Target, a YraN family protein from Coriobacteriia (possibly a single domain of it): MADDLKTGDRMARAAMTTEPMAKKIAERYLASRGYEILARDWRCGGESVDIVAKDGDVAVLVDVAAGGGELGGEFAEVEAAADRLVRAAELFCDRFDIERGACRIDCLRFRLRDRDHATIRHYIGAGGVEPAC

Starting nanobody: QVQLVESGGGSVQAGGSLRLSCAASGYSISTAMMAWFRQAPGKGDERVAVITNFLSKINYADSVKGRFTISQDNAKNTVYLQMNSLKPEDTALYYCASLPLNSDSLGYSNWGQGTQVTVSS

The predicted pose of the binder on its target:
């Protein structure tokens, strides 16, 4: 029921209406950068990841959101999102028997300028999981 | 609905070779981690080989390195285990398991029933 979303209702509604389009935009962007899309809406152990992709030999867990705030607030929001995905990255690496350094967390934040154009900010290596050196 | 079926087991003398197959149905293994396990009489399970083809990773147990080779044919939806230089201690029930990338199960989500390998002296 709509009343259940009292404090975040406008943001929840905006996220719901743009989330499928946001993921399509993100997939198109990642593919244009040479990433291979491996999965959408990956779930493990109560964790959830919007997109799992591959950048060369590195697995990339991608958090996707429409931009909705000032840029300063976006940095803090991205850091928090990346922190929430640290456990997902650990589970992914344990599950698929890969080194932690071969798994990376990225965040994509986009803002629609119109139906056909978006500004995309790509935060590579957000969070605490480091690529293999 | 989802099924893994092993084949290729049998009896062979020490030093011989066998090739096991694990055919999957009901889903594509192209984005799955695939593994071969074995269970010898009176012993626990051992994961002898694992392939995560979509991440270009292969790992072997120390006990089989250099003798066993795992491979995957996505067109046939099948994983293979080539076993060379077989020893009596390789005698076991061999079975495959899969963990699709889009599975939310805590461990391997699908298991085969196995194929027996017996290596005589």
């Amino acid at each position: 029921m709509a009343d259940d979303l009292k404090t975040g209702d406008r943001m929840a509604r905006a996220a719901m209406t743009t989330e499928p389009m946001a993921k399509k935009i993100a997939e198109r962007y990642l593919a244009s950068r040479g990433y291979e899309i491996l999965a959408r809406d990956w779930r493990c152990g109560g964790e959830s990841v919007d997109i799992v992709a591959k950048d060369g030999d590195v697995a990339v867990l991608v958090d996707v959101a429409a931009g909705g705030g000032e840029l300063g607030g976006e940095f803090a929001e991205v850091e928090a999102a990346a922190d929430r995905l640290v456990r997902a990255a650990e589970l992914f690496c344990d599950r698929f028997d890969i080194e932690r350094g071969a798994c990376r967390i990225d965040c994509l934040r986009f803002r629609l300028r119109d139906r056909d154009h978006a500004t995309i900010r790509h935060y590579i290596g957000a969070g605490g999981v480091e690529p293999a050196c | 609905q989802v099924q893994l079926v092993e084949s290729g087991g049998g009896s062979v003398q020490a030093g011989g070779s066998l090739r096991l197959s694990c055919a999957a149905s009901g889903y594509s293994i192209s984005t799955a981690m695939m593994a071969w396990f074995r269970q010898a009489p009176g012993k626990g399970d051992e994961r002898v080989a694992v392939i995560t083809n979509f991440l270009s990773k292969i790992n072997y147990a120390d006990s089989v390195k250099g003798r066993f080779t795992i491979s995957q044919d996505n067109a046939k939806n099948t994983v293979y285990l080539q076993m060379n230089s077989l020893k009596p201690e390789d005698t076991a029930l061999y079975y495959c398991a899969s963990l699709p990338l889009n599975s939310d199960s805590l461990g391997y989500s699908n298991w085969g029933q196995g194929t027996q390998v017996t290596v005589s002296s």

The site on the target combines helical residues Phe92, Arg95 and Phe96, strand residues Leu38, Ala39, Arg40, Trp42, Val52, Lys54, Val58 and Ala59, and loop residues Asp57, Asp97, Ile98 and Glu99. The nanobody reaches it mainly through CDR2 and CDR3, while its framework Arg47 forms a salt bridge with target Asp97. Numbering runs sequentially along each chain and follows no antibody scheme.

All structures here are predicted, and every binding outcome is computed from them, not measured. Each variant edits the incumbent, the best design so far, and is compared with it.

## Variant 1

Thr52→Ala/Asp104→Pro edits a CDR2 threonine that grazes target Phe96 and a CDR3 aspartate that rests against target Arg43. The predicted binding outlook is likely neutral, so the starting design stays.

Ala52 has no stable contact, and Pro104 only brushes target Arg95. Binder Asn59 loses its hydrogen bond to target Asp97, but binder Ser56 gains one to target Asp57, and binder Leu55 and Lys57 add packing. These changes may roughly cancel.

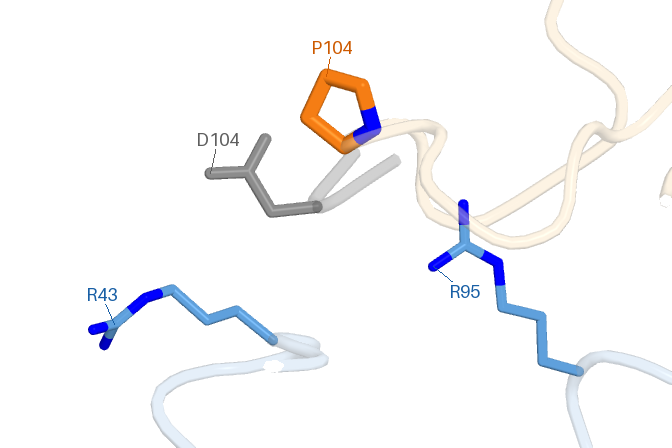
Asp104→Pro with target Arg43 and Arg95; close-ups show the old side chain in gray, the new one in orange and target residues in blue. Only one of the repeated predictions is pictured each time, with dashes for its possible hydrogen bonds; only those that persist from model to model count as bonds in the text.

## Variant 2

In Met33→Leu/Asp104→Ser, the outgoing CDR1 methionine lies against target Arg95 and Phe96, and the aspartate against target Arg43. Scoring the pair suggests better binding, and both edits are carried forward.

Leu33 contacts only target Phe96, Ser104 grazes target Arg95, and the backbone of binder Leu106 gains a hydrogen bond to that arginine. Leucine may suit the aromatic ring, or serine may let CDR3 settle; the pair does not separate these possibilities.

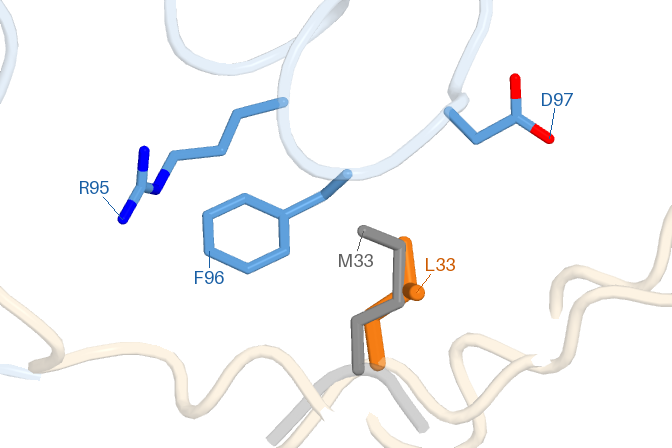
Met33→Leu with target Arg95, Phe96 and Asp97.

## Variant 3

Asn59→Ile/Leu99→Trp replaces a CDR2 asparagine that hydrogen-bonds to target Asp97, including its backbone, and a CDR3 leucine seated against target Arg95 and Phe96. Judged against the incumbent, the pair confers greatly diminished predicted binding and is dropped.

Ile59 touches target Asp97, but its side chain cannot hydrogen-bond. Trp99 keeps target Arg95 and loses Phe96. Binder Thr52 and Ser56 also lose hydrogen bonds, despite some new contacts elsewhere. Lost polar pairing and excess bulk could both contribute.

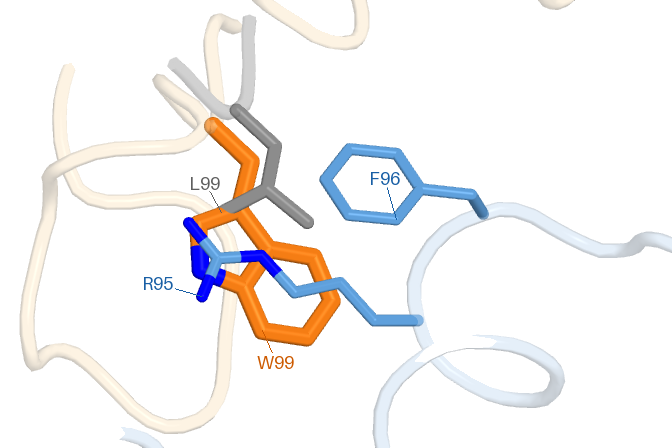
Leu99→Trp with target Arg95 and Phe96.

## Variant 4

Asn59→Asp/Ser104→Asp changes the hydrogen-bond partner of target Asp97 and the serine that skims target Arg95. Taken as a whole, this variant may well bind less tightly in the model, and the incumbent stands.

Asp104 forms a salt bridge with target Arg43, but Asp59 puts a negative charge beside target Asp97. The hydrogen bonds of binder Thr52 and Leu106 disappear, as does the contact of binder Leu99 with target Phe96. Repulsion is a plausible cause, and the salt bridge does not rescue the pair.

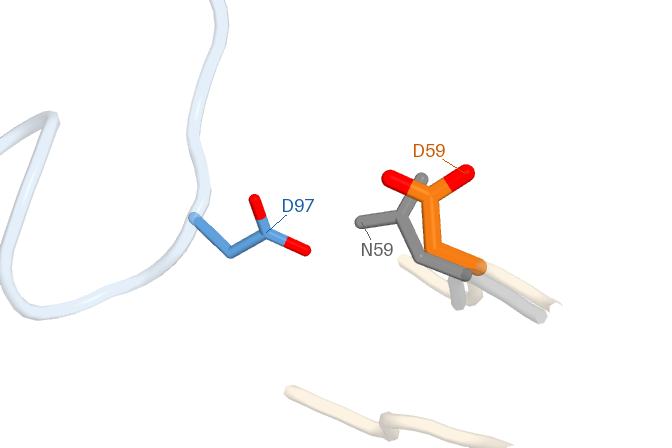
Asn59→Asp with target Asp97.

## Variant 5

Asn59→Asp now comes alone, again replacing the amide that bonds to target Asp97. The likely effect is that predicted binding gets weaker, so Asn59 stays.

Asp59 sits close to the target carboxylate, with no other contact changes. The two side chains have nearly the same shape, which points to trading a hydrogen-bond donor for a like charge. This edit could also account for the previous result.

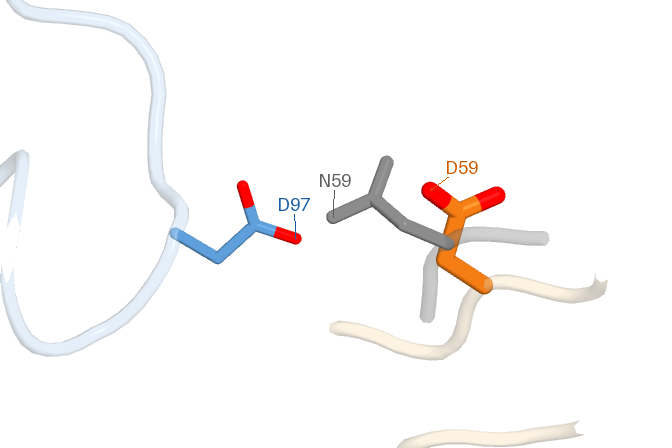
The single edit Asn59→Asp with target Asp97.

## Variant 6

Leu33→Arg/Gly107→Arg alters the leucine against target Phe96 and a CDR3 glycine at the fringe of target Arg95. Once this variant is considered, binding is expected to decrease sharply, and neither edit is kept.

The model cannot place the binder reliably, so new contacts are unknown. Long, positive side chains near target Arg95 could bring both crowding and repulsion, and either edit may be responsible.

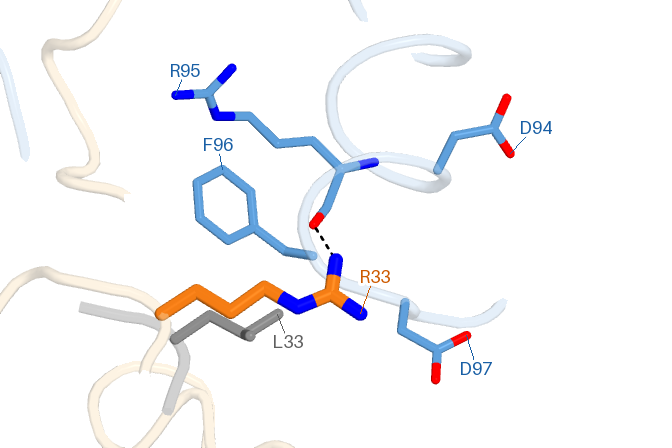
Leu33→Arg with target Asp94, Arg95, Phe96 and Asp97.

## Variant 7

Leu99→Tyr/Leu101→Arg replaces two CDR3 leucines. Leu99 meets target Arg95 and Phe96; Leu101 nestles among target Leu38, Ala39, Trp42, Phe92 and Phe96, with its backbone hydrogen-bonded to Trp42. The predicted binding outlook is strongly negative, leaving the incumbent in place.

No trustworthy binding geometry emerges. Burying arginine in this hydrophobic pocket would probably be costly, though the larger ring at 99 may share the blame.

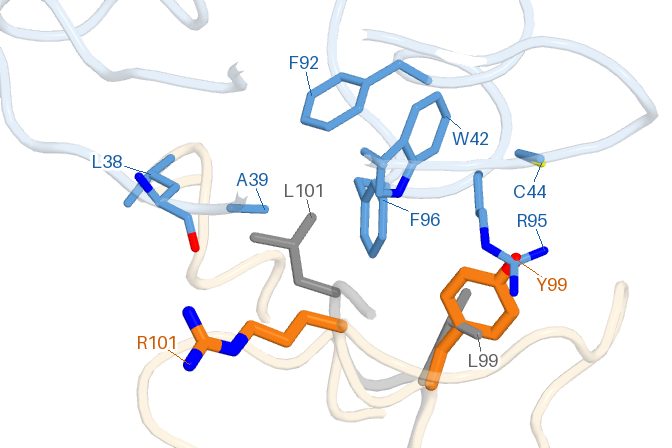
Leu101→Arg and Leu99→Tyr, laid onto the earlier design's pose, with target Leu38, Ala39, Trp42, Cys44, Phe92, Arg95 and Phe96.

## Variant 8

Leu101→Asn/Ser105→Asn changes the same pocket leucine and a serine whose backbone hydrogen-bonds to target Arg95. Scoring suggests far poorer binding, and the pair is discarded.

Again the binder's placement is uncertain. Asparagine is close to leucine in size but polar, so the pocket may need hydrophobic character as well as fit. The edit at 105 could also contribute.

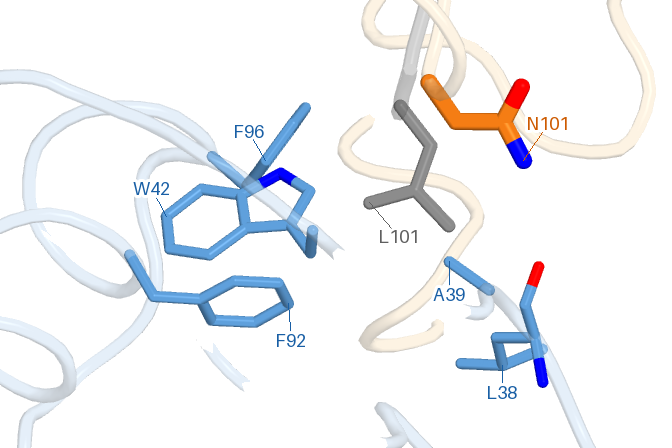
Leu101→Asn, laid onto the earlier design's pose, with target Leu38, Ala39, Trp42, Phe92 and Phe96.

## Variant 9

Leu99→Tyr/Asn102→Asp edits the leucine against target Arg95 and Phe96, plus an asparagine that lightly touches target Ala39, Arg40 and Trp42. Against the incumbent, it confers much diminished predicted binding and is not retained.

Tyr99, like tryptophan earlier, keeps target Arg95 but loses Phe96, while Asp102 has no lasting contact. Binder Leu101 loses its packing against target Trp42, and binder Ser56 and Ser105 lose hydrogen bonds. A large ring at 99 may push CDR3 out of position, although that edit is not isolated.

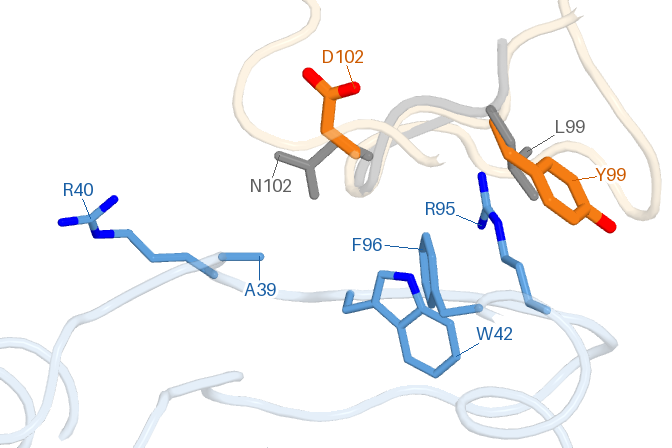
Leu99→Tyr and Asn102→Asp with target Ala39, Arg40, Trp42, Arg95 and Phe96.

## Variant 10

Phe54→Ala/Ser56→Arg edits CDR2. The phenylalanine lies against target Leu38 and Phe96, and both its backbone and the serine hydrogen-bond to target Lys54. This variant may well bind far less tightly in the model, so the incumbent holds.

The prediction settles on no dependable complex. Alanine removes a broad hydrophobic surface, and arginine brings positive charge toward the target lysine; either could undermine the interface.

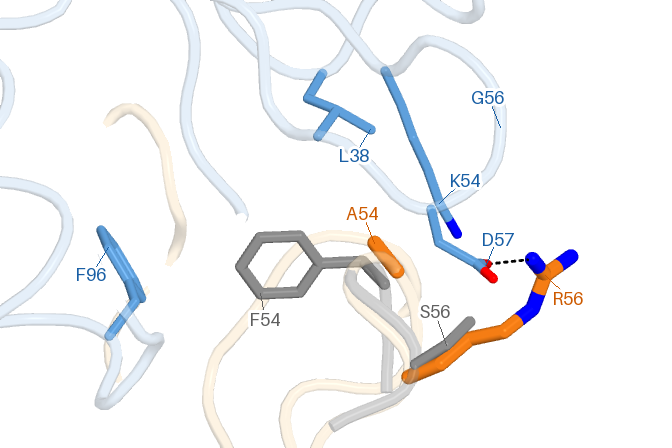
Phe54→Ala and Ser56→Arg with target Leu38, Lys54, Gly56, Asp57 and Phe96.

## Variant 11

Leu101→Ile/Leu106→Pro replaces the pocket leucine and the leucine whose backbone bonds to target Arg95. The likely effect is that predicted binding gets stronger, and this variant becomes the incumbent.

Ile101 keeps target Leu38, Ala39, Phe92 and Phe96, and the backbone bond to Trp42, though it no longer packs against that residue. Pro106 only grazes target Arg95. Binder Phe54 gains target Phe92, binder Leu55 trades Phe92 for target Lys54, and binder Ser56 loses its hydrogen bond. Isoleucine preserves the pocket's hydrophobic filling and proline may stiffen the loop, but neither can be credited alone.

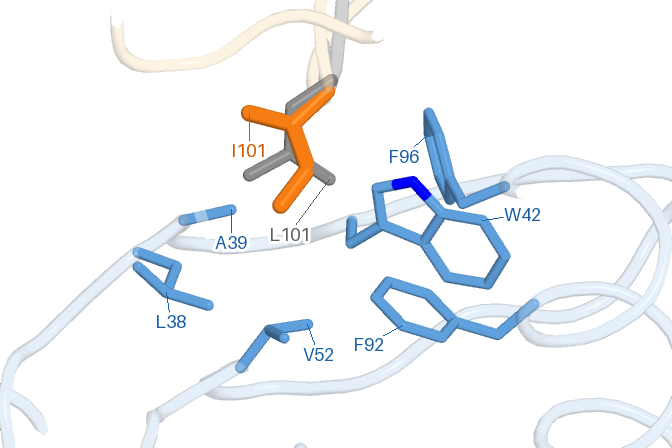
Leu101→Ile with target Leu38, Ala39, Trp42, Val52, Phe92 and Phe96.

## Variant 12

Asn102→Asp/Ser105→Thr changes the asparagine skimming target Ala39, Arg40 and Trp42, and the serine bonded through its backbone to target Arg95. Binding is expected to stay about level with the incumbent, which remains unchanged.

Asp102 again lacks a stable contact, Thr105 keeps the backbone bond, and binder Thr52 gains contact with target Ile98. Both positions seem to tolerate modest changes, which makes Tyr99 the likelier cause of the result in variant 9.

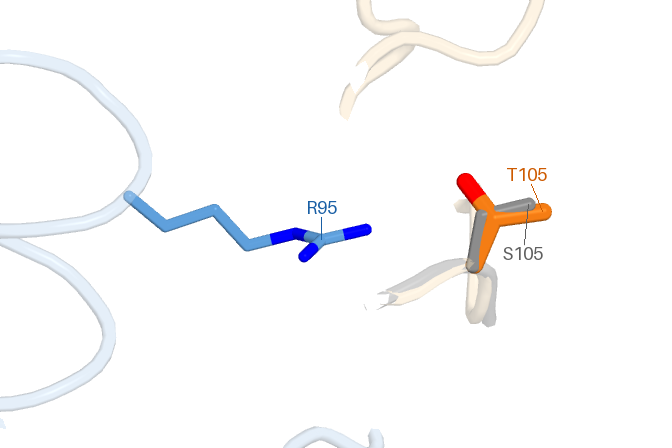
Ser105→Thr with target Arg95.

## Variant 13

Pro100→Phe/Pro106→Gln replaces CDR3 prolines that brush target Phe96 and Arg95, respectively. The predicted binding outlook is likely negative, and both prolines stay.

Phe100 still only brushes target Phe96, while Gln106 restores a backbone hydrogen bond to target Arg95. The contacts do not explain the decline; a more flexible loop is one possibility.

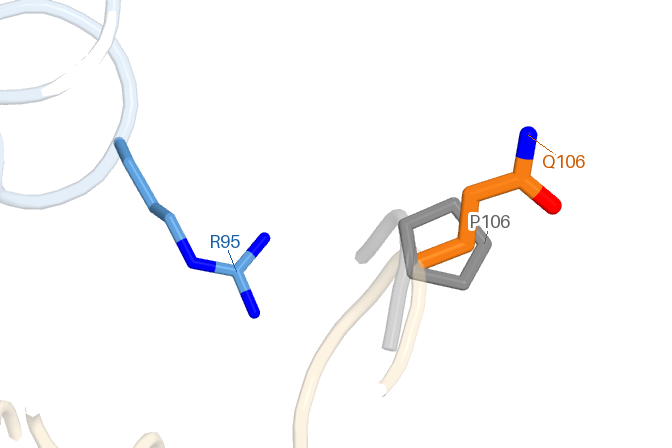
Pro106→Gln with target Arg95.

## Variant 14

Leu55→Arg replaces a CDR2 leucine lying against target Lys54, Ala59 and Ile98. Scoring suggests far poorer binding, so the leucine is retained.

Arg55 engages target Asp57 through a salt bridge, packing and a backbone-to-backbone hydrogen bond. Its neighbours rearrange: binder Phe54 gains packing against target Lys54 and Val58 but loses Phe96 and its backbone bond to Lys54, and binder Thr52 loses its bond to the target Phe96 backbone. The new charge pair apparently cannot repay the disturbed hydrophobic seating.

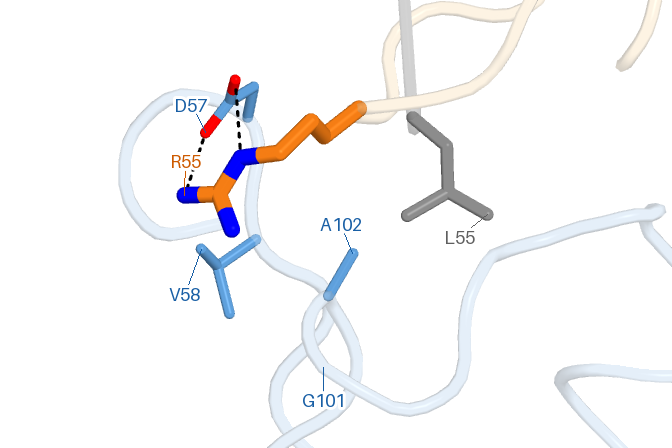
Leu55→Arg, with the old binder laid onto the new pose, and target Asp57, Val58, Gly101 and Ala102.

## Variant 15

Asn53→Thr changes a CDR2 residue with no persistent target contact. Judged against the incumbent, it confers improved predicted binding and is kept.

Thr53 makes no persistent contact either. Binder Thr52 gains packing against target Ile98, and binder Leu55 exchanges target Ala59 for Asp57. The effect is probably indirect, perhaps through the shape of CDR2.

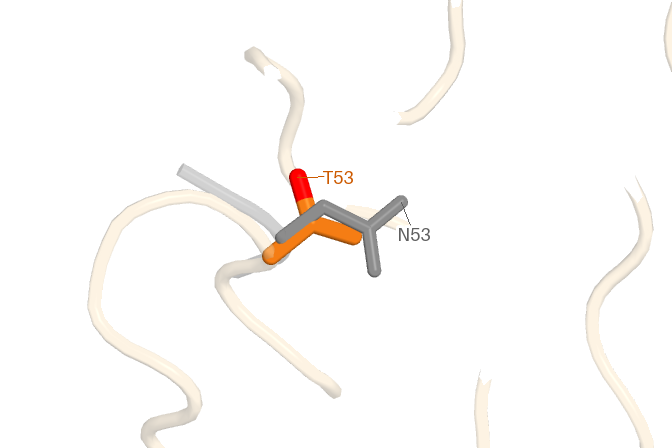
Asn53→Thr, with no target residue close enough to be drawn.

## What the target wants

The best design overall carries Met33→Leu/Asn53→Thr/Leu101→Ile/Asp104→Ser/Leu106→Pro. It is predicted to bind far better than the starting nanobody, with a confidently modelled interface.

Final nanobody: QVQLVESGGGSVQAGGSLRLSCAASGYSISTALMAWFRQAPGKGDERVAVITTFLSKINYADSVKGRFTISQDNAKNTVYLQMNSLKPEDTALYYCASLPINSSSPGYSNWGQGTQVTVSS

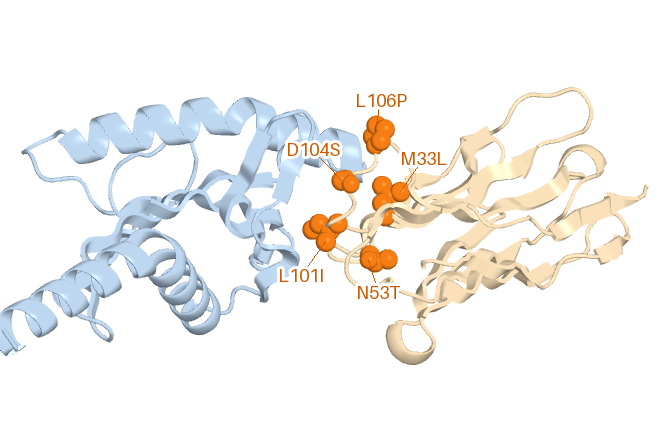
The whole final complex, with the target in pale blue, the binder in pale orange and side chains that differ from the start as orange spheres.

The predictions favor a hydrophobic core around target Leu38, Ala39, Phe92 and Phe96. On the binder, that means a branched aliphatic residue at 101, phenylalanine at 54, and leucines at 33 and 99. Binder Leu55 extends this surface toward target Val58 and Ile98.

Around the core, they favor complementary polar groups. Binder Asn59 and Arg47 pair with target Asp97, binder Lys57 with target Glu99, and binder Thr52 with the target Phe96 backbone. The backbones of binder Ser103 and Ser105 hold target Arg95, while those of binder Phe54 and Ile101 hold target Lys54 and Trp42. Binder Thr53, and possibly the prolines at 100 and 106, appear to help by shaping the loops.

The clearest things to avoid on the binder, each tested alone, are aspartate at 59 and arginine at 55. Paired edits also argue against polar or charged residues at 101, large aromatics at 99, arginine at 33 or 107, and alanine at 54 combined with arginine at 56. Throughout, the predictions favor preserving the hydrophobic fit over adding a salt bridge at its edge.